The target was a DUF2383 domain-containing protein from Fulvivirga.

Target sequence: MNNKKTKIKQLIKKLKMAEEIYKRASIKVHDRPMTEYFAALANKKNGFIDTLVANSQLGQENVSIGVKDRFRVEMEKIGIEVNSILIRLNEFELMDFCIKREEELVSMYQNVLNEYDDQDFVEKMILDQLVYSKDILIRLNEKKDTYEYKY

Starting nanobody, numbered sequentially along the chain: QVQLVESGGGLVQAGGSLRLSCAASRRLFLGYDMAWFRQAPGKEREFVAKIESGDGSTTYGDSVKGRFTISRDNAEYLVYLQMDSLKPEDTAVYYCAAGNDFYGLGSAEEFDYWGQGTQVTVSS

Predicted starting complex, target first:
Amino acid sequence: MNNKKTKIKQLIKKLKMAEEIYKRASIKVHDRPMTEYFAALANKKNGFIDTLVANSQLGQENVSIGVKDRFRVEMEKIGIEVNSILIRLNEFELMDFCIKREEELVSMYQNVLNEYDDQDFVEKMILDQLVYSKDILIRLNEKKDTYEYKY
Amino acid sequence: QVQLVESGGGLVQAGGSLRLSCAASRRLFLGYDMAWFRQAPGKEREFVAKIESGDGSTTYGDSVKGRFTISRDNAEYLVYLQMDSLKPEDTAVYYCAAGNDFYGLGSAEEFDYWGQGTQVTVSS
């Protein structure tokens, strides 16, 4: 019972991290199609967070203002931390970083699914997001393959 | 809730063909990479083939490349292994597996879900 809420919170933290990573990636890359792609990914991850908050038991237990404020502060700290890490990466390192964080997100989605039955509405939502995350990995690996490897 | 069920094993003569099927739960089929492994008596489990859930990219073990083909039916959540030009060395229990092979090594440790296996025997 409590394990569902804990895993959903961990997933939301990973999704916020992904959102912030893609925001910074969109600013950092020089290729306009990639800028637009990363910005779209950031927006998509934000929508996934909103969907989980609205449709999970997390929302039912987070009715007090104090709890909501702590959650918001935690999300803001993630954004600051991600920003400080990504400032120092070049574009190739950034691509690798994005791929590895998305791989972690795939594993997190799979771990969360273990808490839900197949008939659960939340399970369907998480599985749909997982499928999207795996599609991101395919796209990112294709883009990485076209990058000129160092000589 | 999570299930992988192999079928289609049997006895076949060398040079023959056989098609294995794996029925997978929706969760495993959509959310994981699907693979075939095999294990001959007294040997370690060997990677045979993998198909990725997204774009359907395939990877094959060196010993079966060019002879075996992995494919999927997305409507029925089925994974197939078409085995052609079979050799006695292909005799093994064949397992369907689901997991994440991010490094592409075909290592059994990367796969968390396994079927019961189906016996394939190739006679001389």

All structures and binding effects here were computed rather than measured, and may be mistaken.

## Trial 1: Asp112Gln

Asp112Gln, in the binder's CDR3, improved predicted binding over the starting design and became the current lead. Neither side chain made a lasting contact with the target, so contacts did not explain the benefit of replacing this negative charge with a neutral amide.

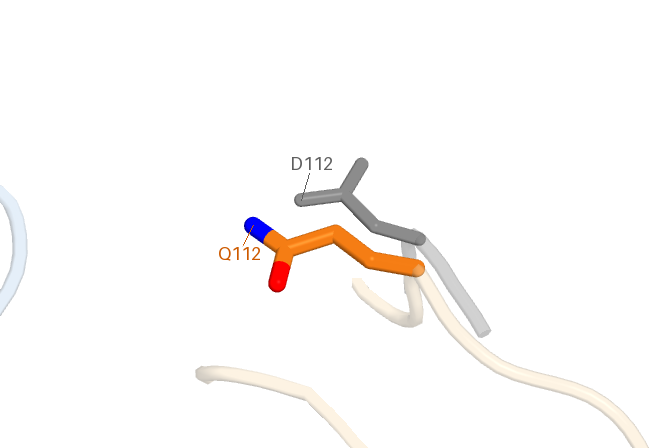
Asp112Gln, with the old side chain gray and the new one orange; target residues, blue in close-ups, are too distant to appear here. Dashes in these pictures mark polar contacts in a single prediction; a bond that most other predictions lack is treated as absent in the text.

## Trial 2: Tyr32Trp

Tyr32Trp in CDR1 left predicted binding essentially unchanged and was not kept. Tyrosine rested against target Gln110, and the larger tryptophan also reached Leu113. Elsewhere, binder Tyr113 gained a hydrogen bond to target Asn114, and binder Asp55 no longer lay near the like charge of target Glu142. These apparent gains brought no net advantage.

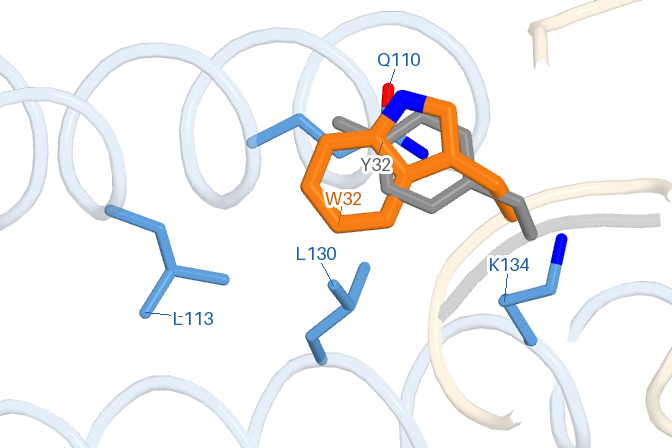
Tyr32Trp with target Gln110, Leu113, Leu130 and Lys134.

## Trial 3: Arg27Phe + Gly31Asp

The CDR1 pair Arg27Phe + Gly31Asp scored far below the current lead and was dropped. Arg27 had formed salt bridges with target Asp118 and Glu123 and hydrogen bonds to the backbone of Leu113 and Tyr116, while lying against Leu113 and Glu123. The backbone of Gly31 had hydrogen-bonded to target Gln110. The variant could not be placed reliably on the target, and this trial alone could not divide the blame between the mutations.

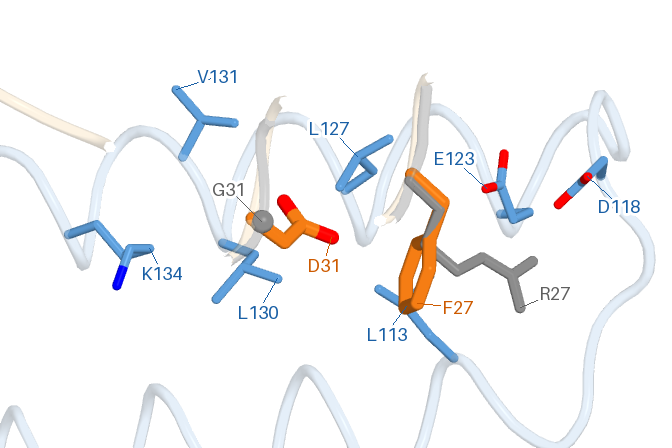
Arg27Phe + Gly31Asp laid onto the current lead's pose, with target Leu113, Asp118, Glu123, Leu127, Leu130, Val131 and Lys134.

## Trial 4: Arg27Ile

Arg27Ile on its own sharply reduced predicted binding and was rejected. No dependable binding mode emerged. Isoleucine offers a hydrophobic surface, but its side chain can form neither salt bridges nor hydrogen bonds, which suggested that arginine's polar interactions helped hold CDR1 in place.

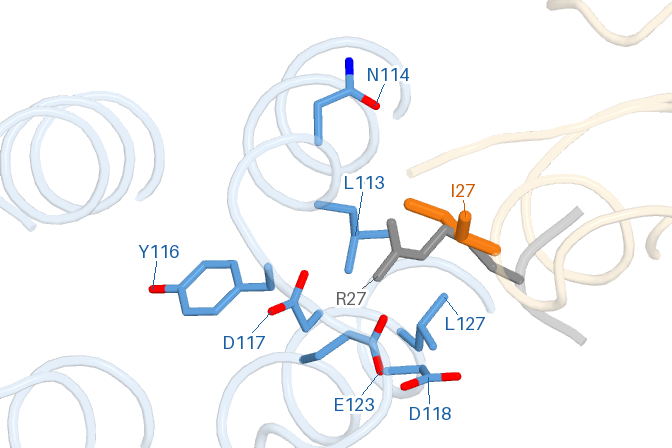
Arg27Ile with target Leu113, Asn114, Tyr116, Asp117, Asp118, Glu123 and Leu127.

## Trial 5: Arg27Ser

Arg27Ser was strongly disfavored by the calculation, and the binder's placement was again uncertain. Serine can donate a hydrogen bond but is short and uncharged. Polarity alone therefore seemed insufficient: this acidic patch of the target probably called for the reach and positive charge of arginine, which stayed.

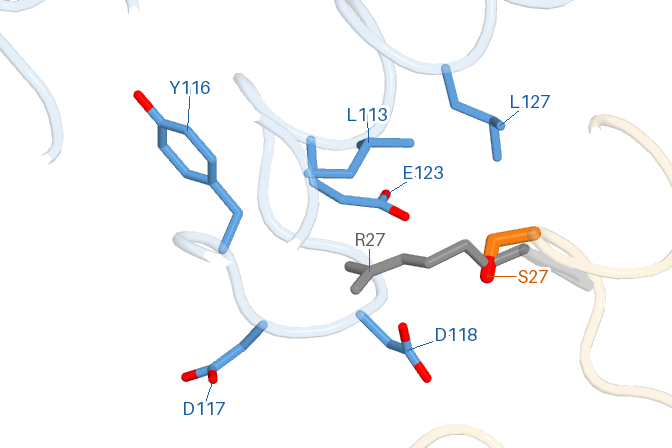
Arg27Ser superimposed on the current lead's pose, with target Leu113, Tyr116, Asp117, Asp118, Glu123 and Leu127.

## Trial 6: Tyr103Glu

Tyr103Glu in CDR3 outperformed the current lead in silico and was carried forward alongside Asp112Gln. The tyrosine had no persistent partner, whereas glutamate formed a salt bridge with target Lys100. Binder Arg26 also gained a salt bridge with target Glu123. Pairing a previously idle position with a nearby opposite charge plausibly contributed to the gain.

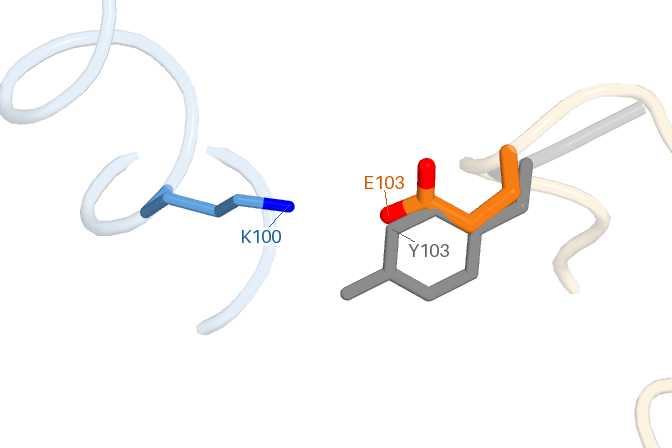
Tyr103Glu with target Lys100.

## Trial 7: Leu30Pro

Leu30Pro in CDR1 was computed to be highly unfavorable and was discarded. Leucine had leaned on target Leu127, while the proline variant had no well-defined position on the target. Proline restricts the backbone and lacks an amide hydrogen, so it may have distorted the loop that carries binder Arg27 and Gly31.

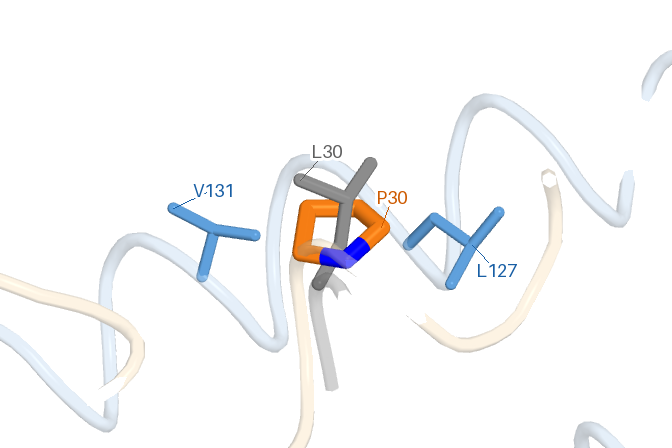
Leu30Pro with target Leu127 and Val131.

## Trial 8: Phe29Tyr

With Phe29Tyr, predicted binding stayed about the same, and the current lead was retained. Although this position lay among the contact residues of CDR1, neither ring engaged the target consistently, and the added hydroxyl found no partner there.

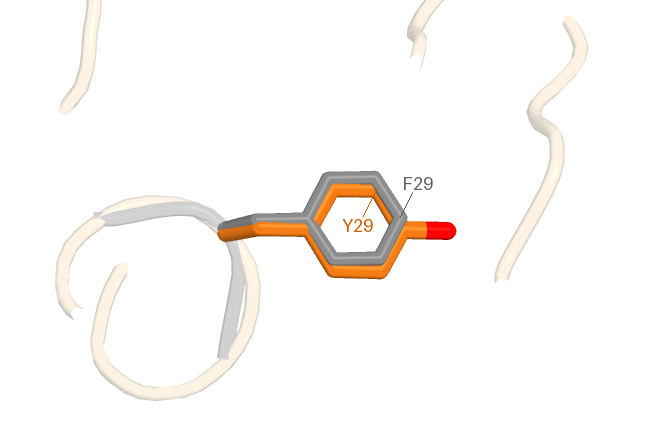
Phe29Tyr, with no target residue near enough to draw.

## Trial 9: Phe111Tyr

Phe111Tyr in CDR3 scored about level with the current lead and was set aside. Neither residue held a contact with the target, consistent with a conservative substitution away from the binding surface having little effect.

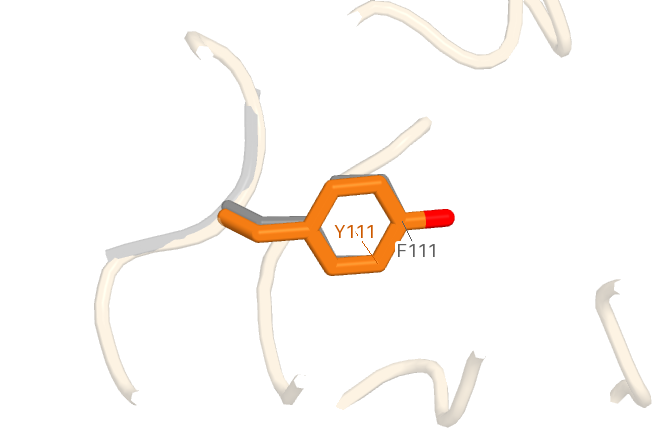
Phe111Tyr, with no target residue within drawing range.

## Trial 10: Leu30Arg + Leu105Thr

Leu30Arg + Leu105Thr made no appreciable difference to predicted binding, so the pair was not adopted. In CDR1, Arg30 preserved leucine's contact with target Leu127, extended it to Val131 and formed a salt bridge with Asp128. Binder Gln1 also gained a hydrogen bond to the backbone of target Asp118. Position 105 in CDR3 had no stable contact before or after. The new interactions may have been worth little, or Leu105Thr may have offset them.

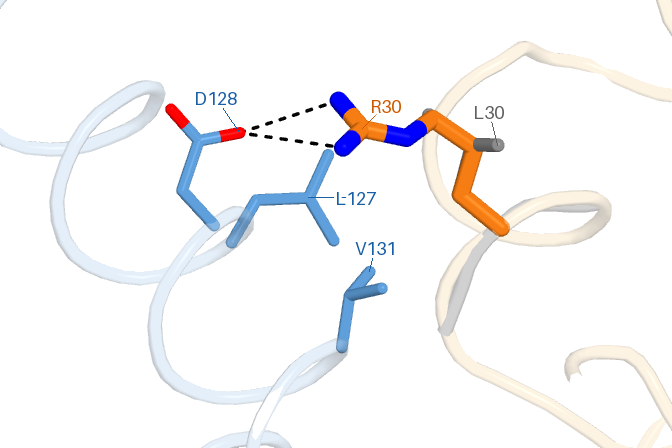
The Leu30Arg mutation with target Leu127, Asp128 and Val131.

## Trial 11: Ala108Pro

The calculation neither favored nor disfavored Ala108Pro in CDR3, and alanine was kept. Neither residue made sustained contact with the target. Proline was thus tolerated here, unlike at binder position 30, perhaps because this stretch of backbone did not position any key contacts.

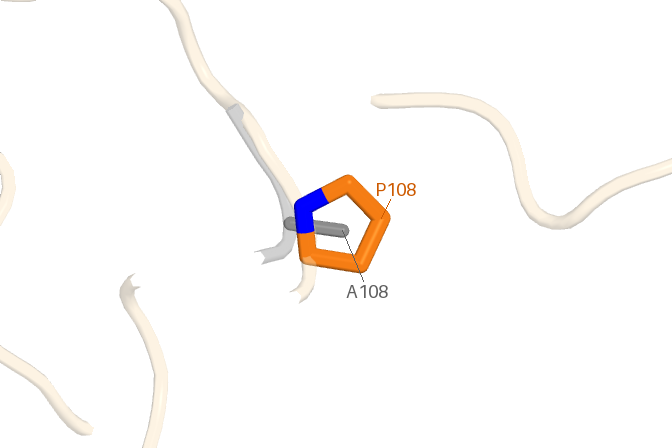
Ala108Pro, with no target residue close enough to show.

## Trial 12: Gly31Ser + Glu103Leu

Gly31Ser + Glu103Leu greatly underperformed the current lead in silico and was rejected. In the lead, the backbone of binder Gly31 bonded to target Gln110, and binder Glu103 paired with target Lys100. The variant yielded no trustworthy arrangement of the complex. Leucine cannot form that salt bridge, and serine may have crowded a spot suited to glycine, but their separate effects remained unknown.

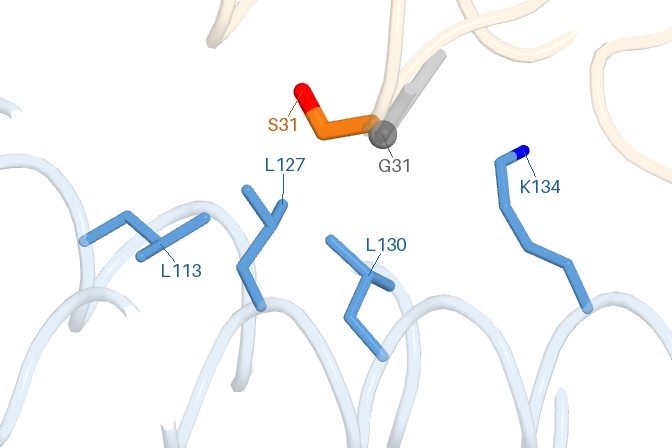
The Gly31Ser mutation with target Leu113, Leu127, Leu130 and Lys134.

## Trial 13: Gly54Ser

Predicted binding was effectively unchanged by Gly54Ser in CDR2, which was not retained. Glycine had only grazed target Ile138, and serine brushed Lys134 and Asp135 as well. These glancing contacts were apparently too slight to matter.

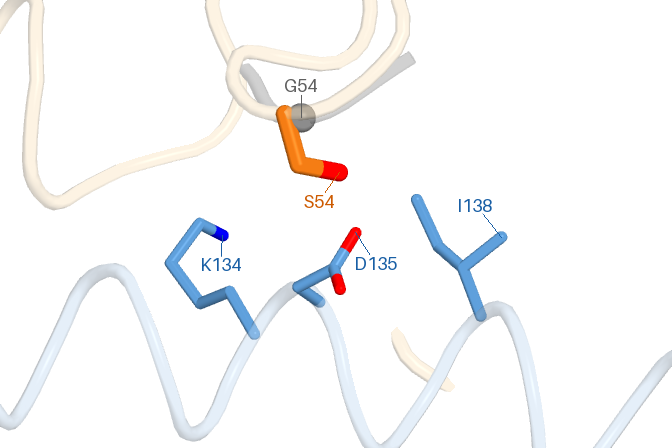
Gly54Ser with target Lys134, Asp135 and Ile138.

## Trial 14: Phe102Tyr

Phe102Tyr in CDR3 reduced predicted binding and was not kept. Phenylalanine had nestled against target Glu103, Val106 and Leu137. Tyrosine maintained the contacts with Glu103 and Leu137 but lost Val106. Accommodating the polar hydroxyl may have shifted the ring on this largely hydrophobic patch.

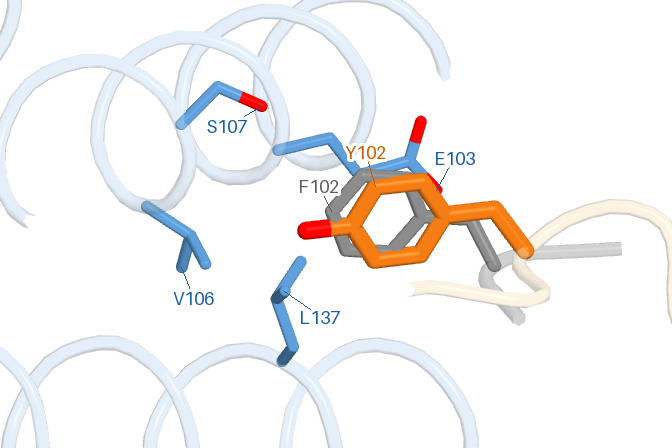
Phe102Tyr with target Glu103, Val106, Ser107 and Leu137.

## Trial 15: Phe102Glu

Phe102Glu scored far below the current lead and was dropped. The glutamate still touched target Glu103, now bringing like charges together, and lost the ring's contacts with Val106 and Leu137. The neighboring salt bridge between binder Glu103 and target Lys100 also disappeared. Repulsion and lost hydrophobic packing probably both contributed.

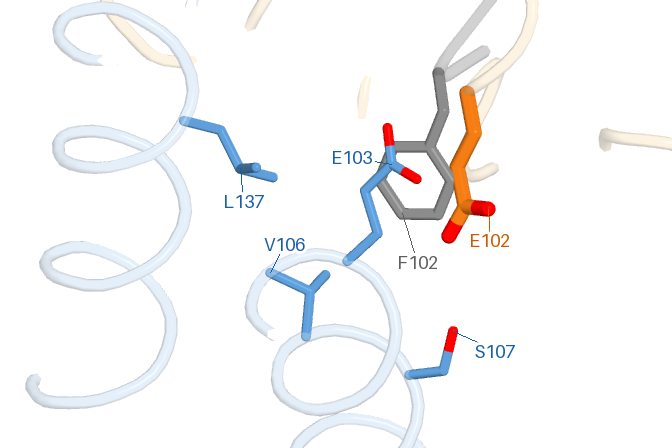
Phe102Glu with target Glu103, Val106, Ser107 and Leu137.

## Trial 16: Leu30Arg + Ser53Thr

Leu30Arg + Ser53Thr was favored by the calculation, and both mutations joined the current lead. Where leucine had met only target Leu127, Arg30 again added contact with Val131 and a salt bridge to Asp128. In CDR2, Ser53 had skimmed target Lys134, while Thr53 made no lasting contact.

Arginine's long hydrocarbon stem and charged tip suit a hydrophobic surface bordered by an acid. However, the same contacts had brought no gain alongside Leu105Thr, and neither Leu30Arg nor Ser53Thr was tested alone, so the credit belonged to the pair.

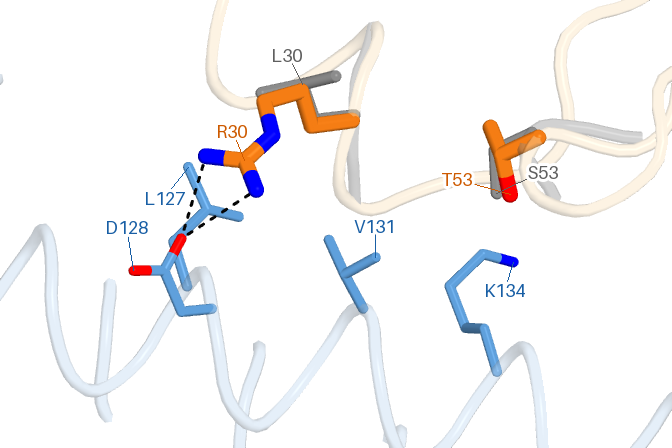
Leu30Arg + Ser53Thr with target Leu127, Asp128, Val131 and Lys134.

## Trial 17: Phe102Asp

Phe102Asp was computed to be strongly unfavorable, and phenylalanine stayed. Like glutamate, aspartate placed a negative charge against target Glu103 and gave up the contacts with Val106 and Leu137. The similar results for two acids of different length pointed to a chemical mismatch with this patch.

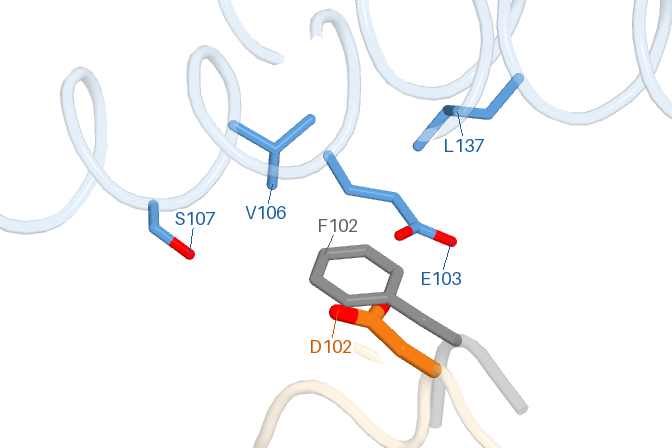
Phe102Asp with target Glu103, Val106, Ser107 and Leu137.

## The final design

The best design combined Leu30Arg + Ser53Thr + Tyr103Glu + Asp112Gln. Its predicted binding was greatly improved over the start, and its interface was modelled with confidence.

Final sequence: QVQLVESGGGLVQAGGSLRLSCAASRRLFRGYDMAWFRQAPGKEREFVAKIETGDGSTTYGDSVKGRFTISRDNAEYLVYLQMDSLKPEDTAVYYCAAGNDFEGLGSAEEFQYWGQGTQVTVSS

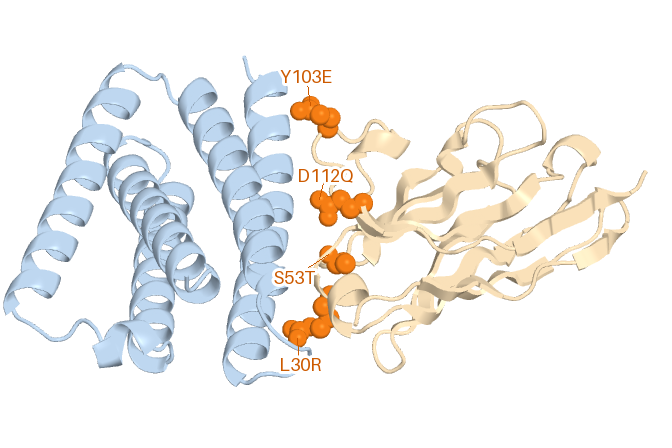
The final complex, with the target pale blue, the binder pale orange and the side chains that differ from the start as orange spheres.

## What the predictions favored

In CDR1, the predictions favored a long, positively charged arginine at position 27, reaching target Glu123 and the backbone of Leu113 and Tyr116. Binder Arg26 and Arg30 added salt bridges to target Glu123 and Asp128, respectively, and both lay against Leu127, although Arg30 was favored only in combination with Thr53.

In CDR3, the preference was for a nonpolar phenylalanine ring at 102, against target Val106 and Leu137, and an acid at 103, facing target Lys100. Glutamine was preferred to aspartate at binder position 112, for reasons the contacts did not reveal. Binder Gly31, Tyr32 and Asn100 engaged target Gln110, and binder Asp33 paired with target Lys134.

The changes to avoid, according to the calculation, were replacing Arg27, placing proline at 30, and putting tyrosine or especially an acid at 102. Gly31 was prudent to keep, since both variants that replaced it scored far lower, though each carried a second mutation.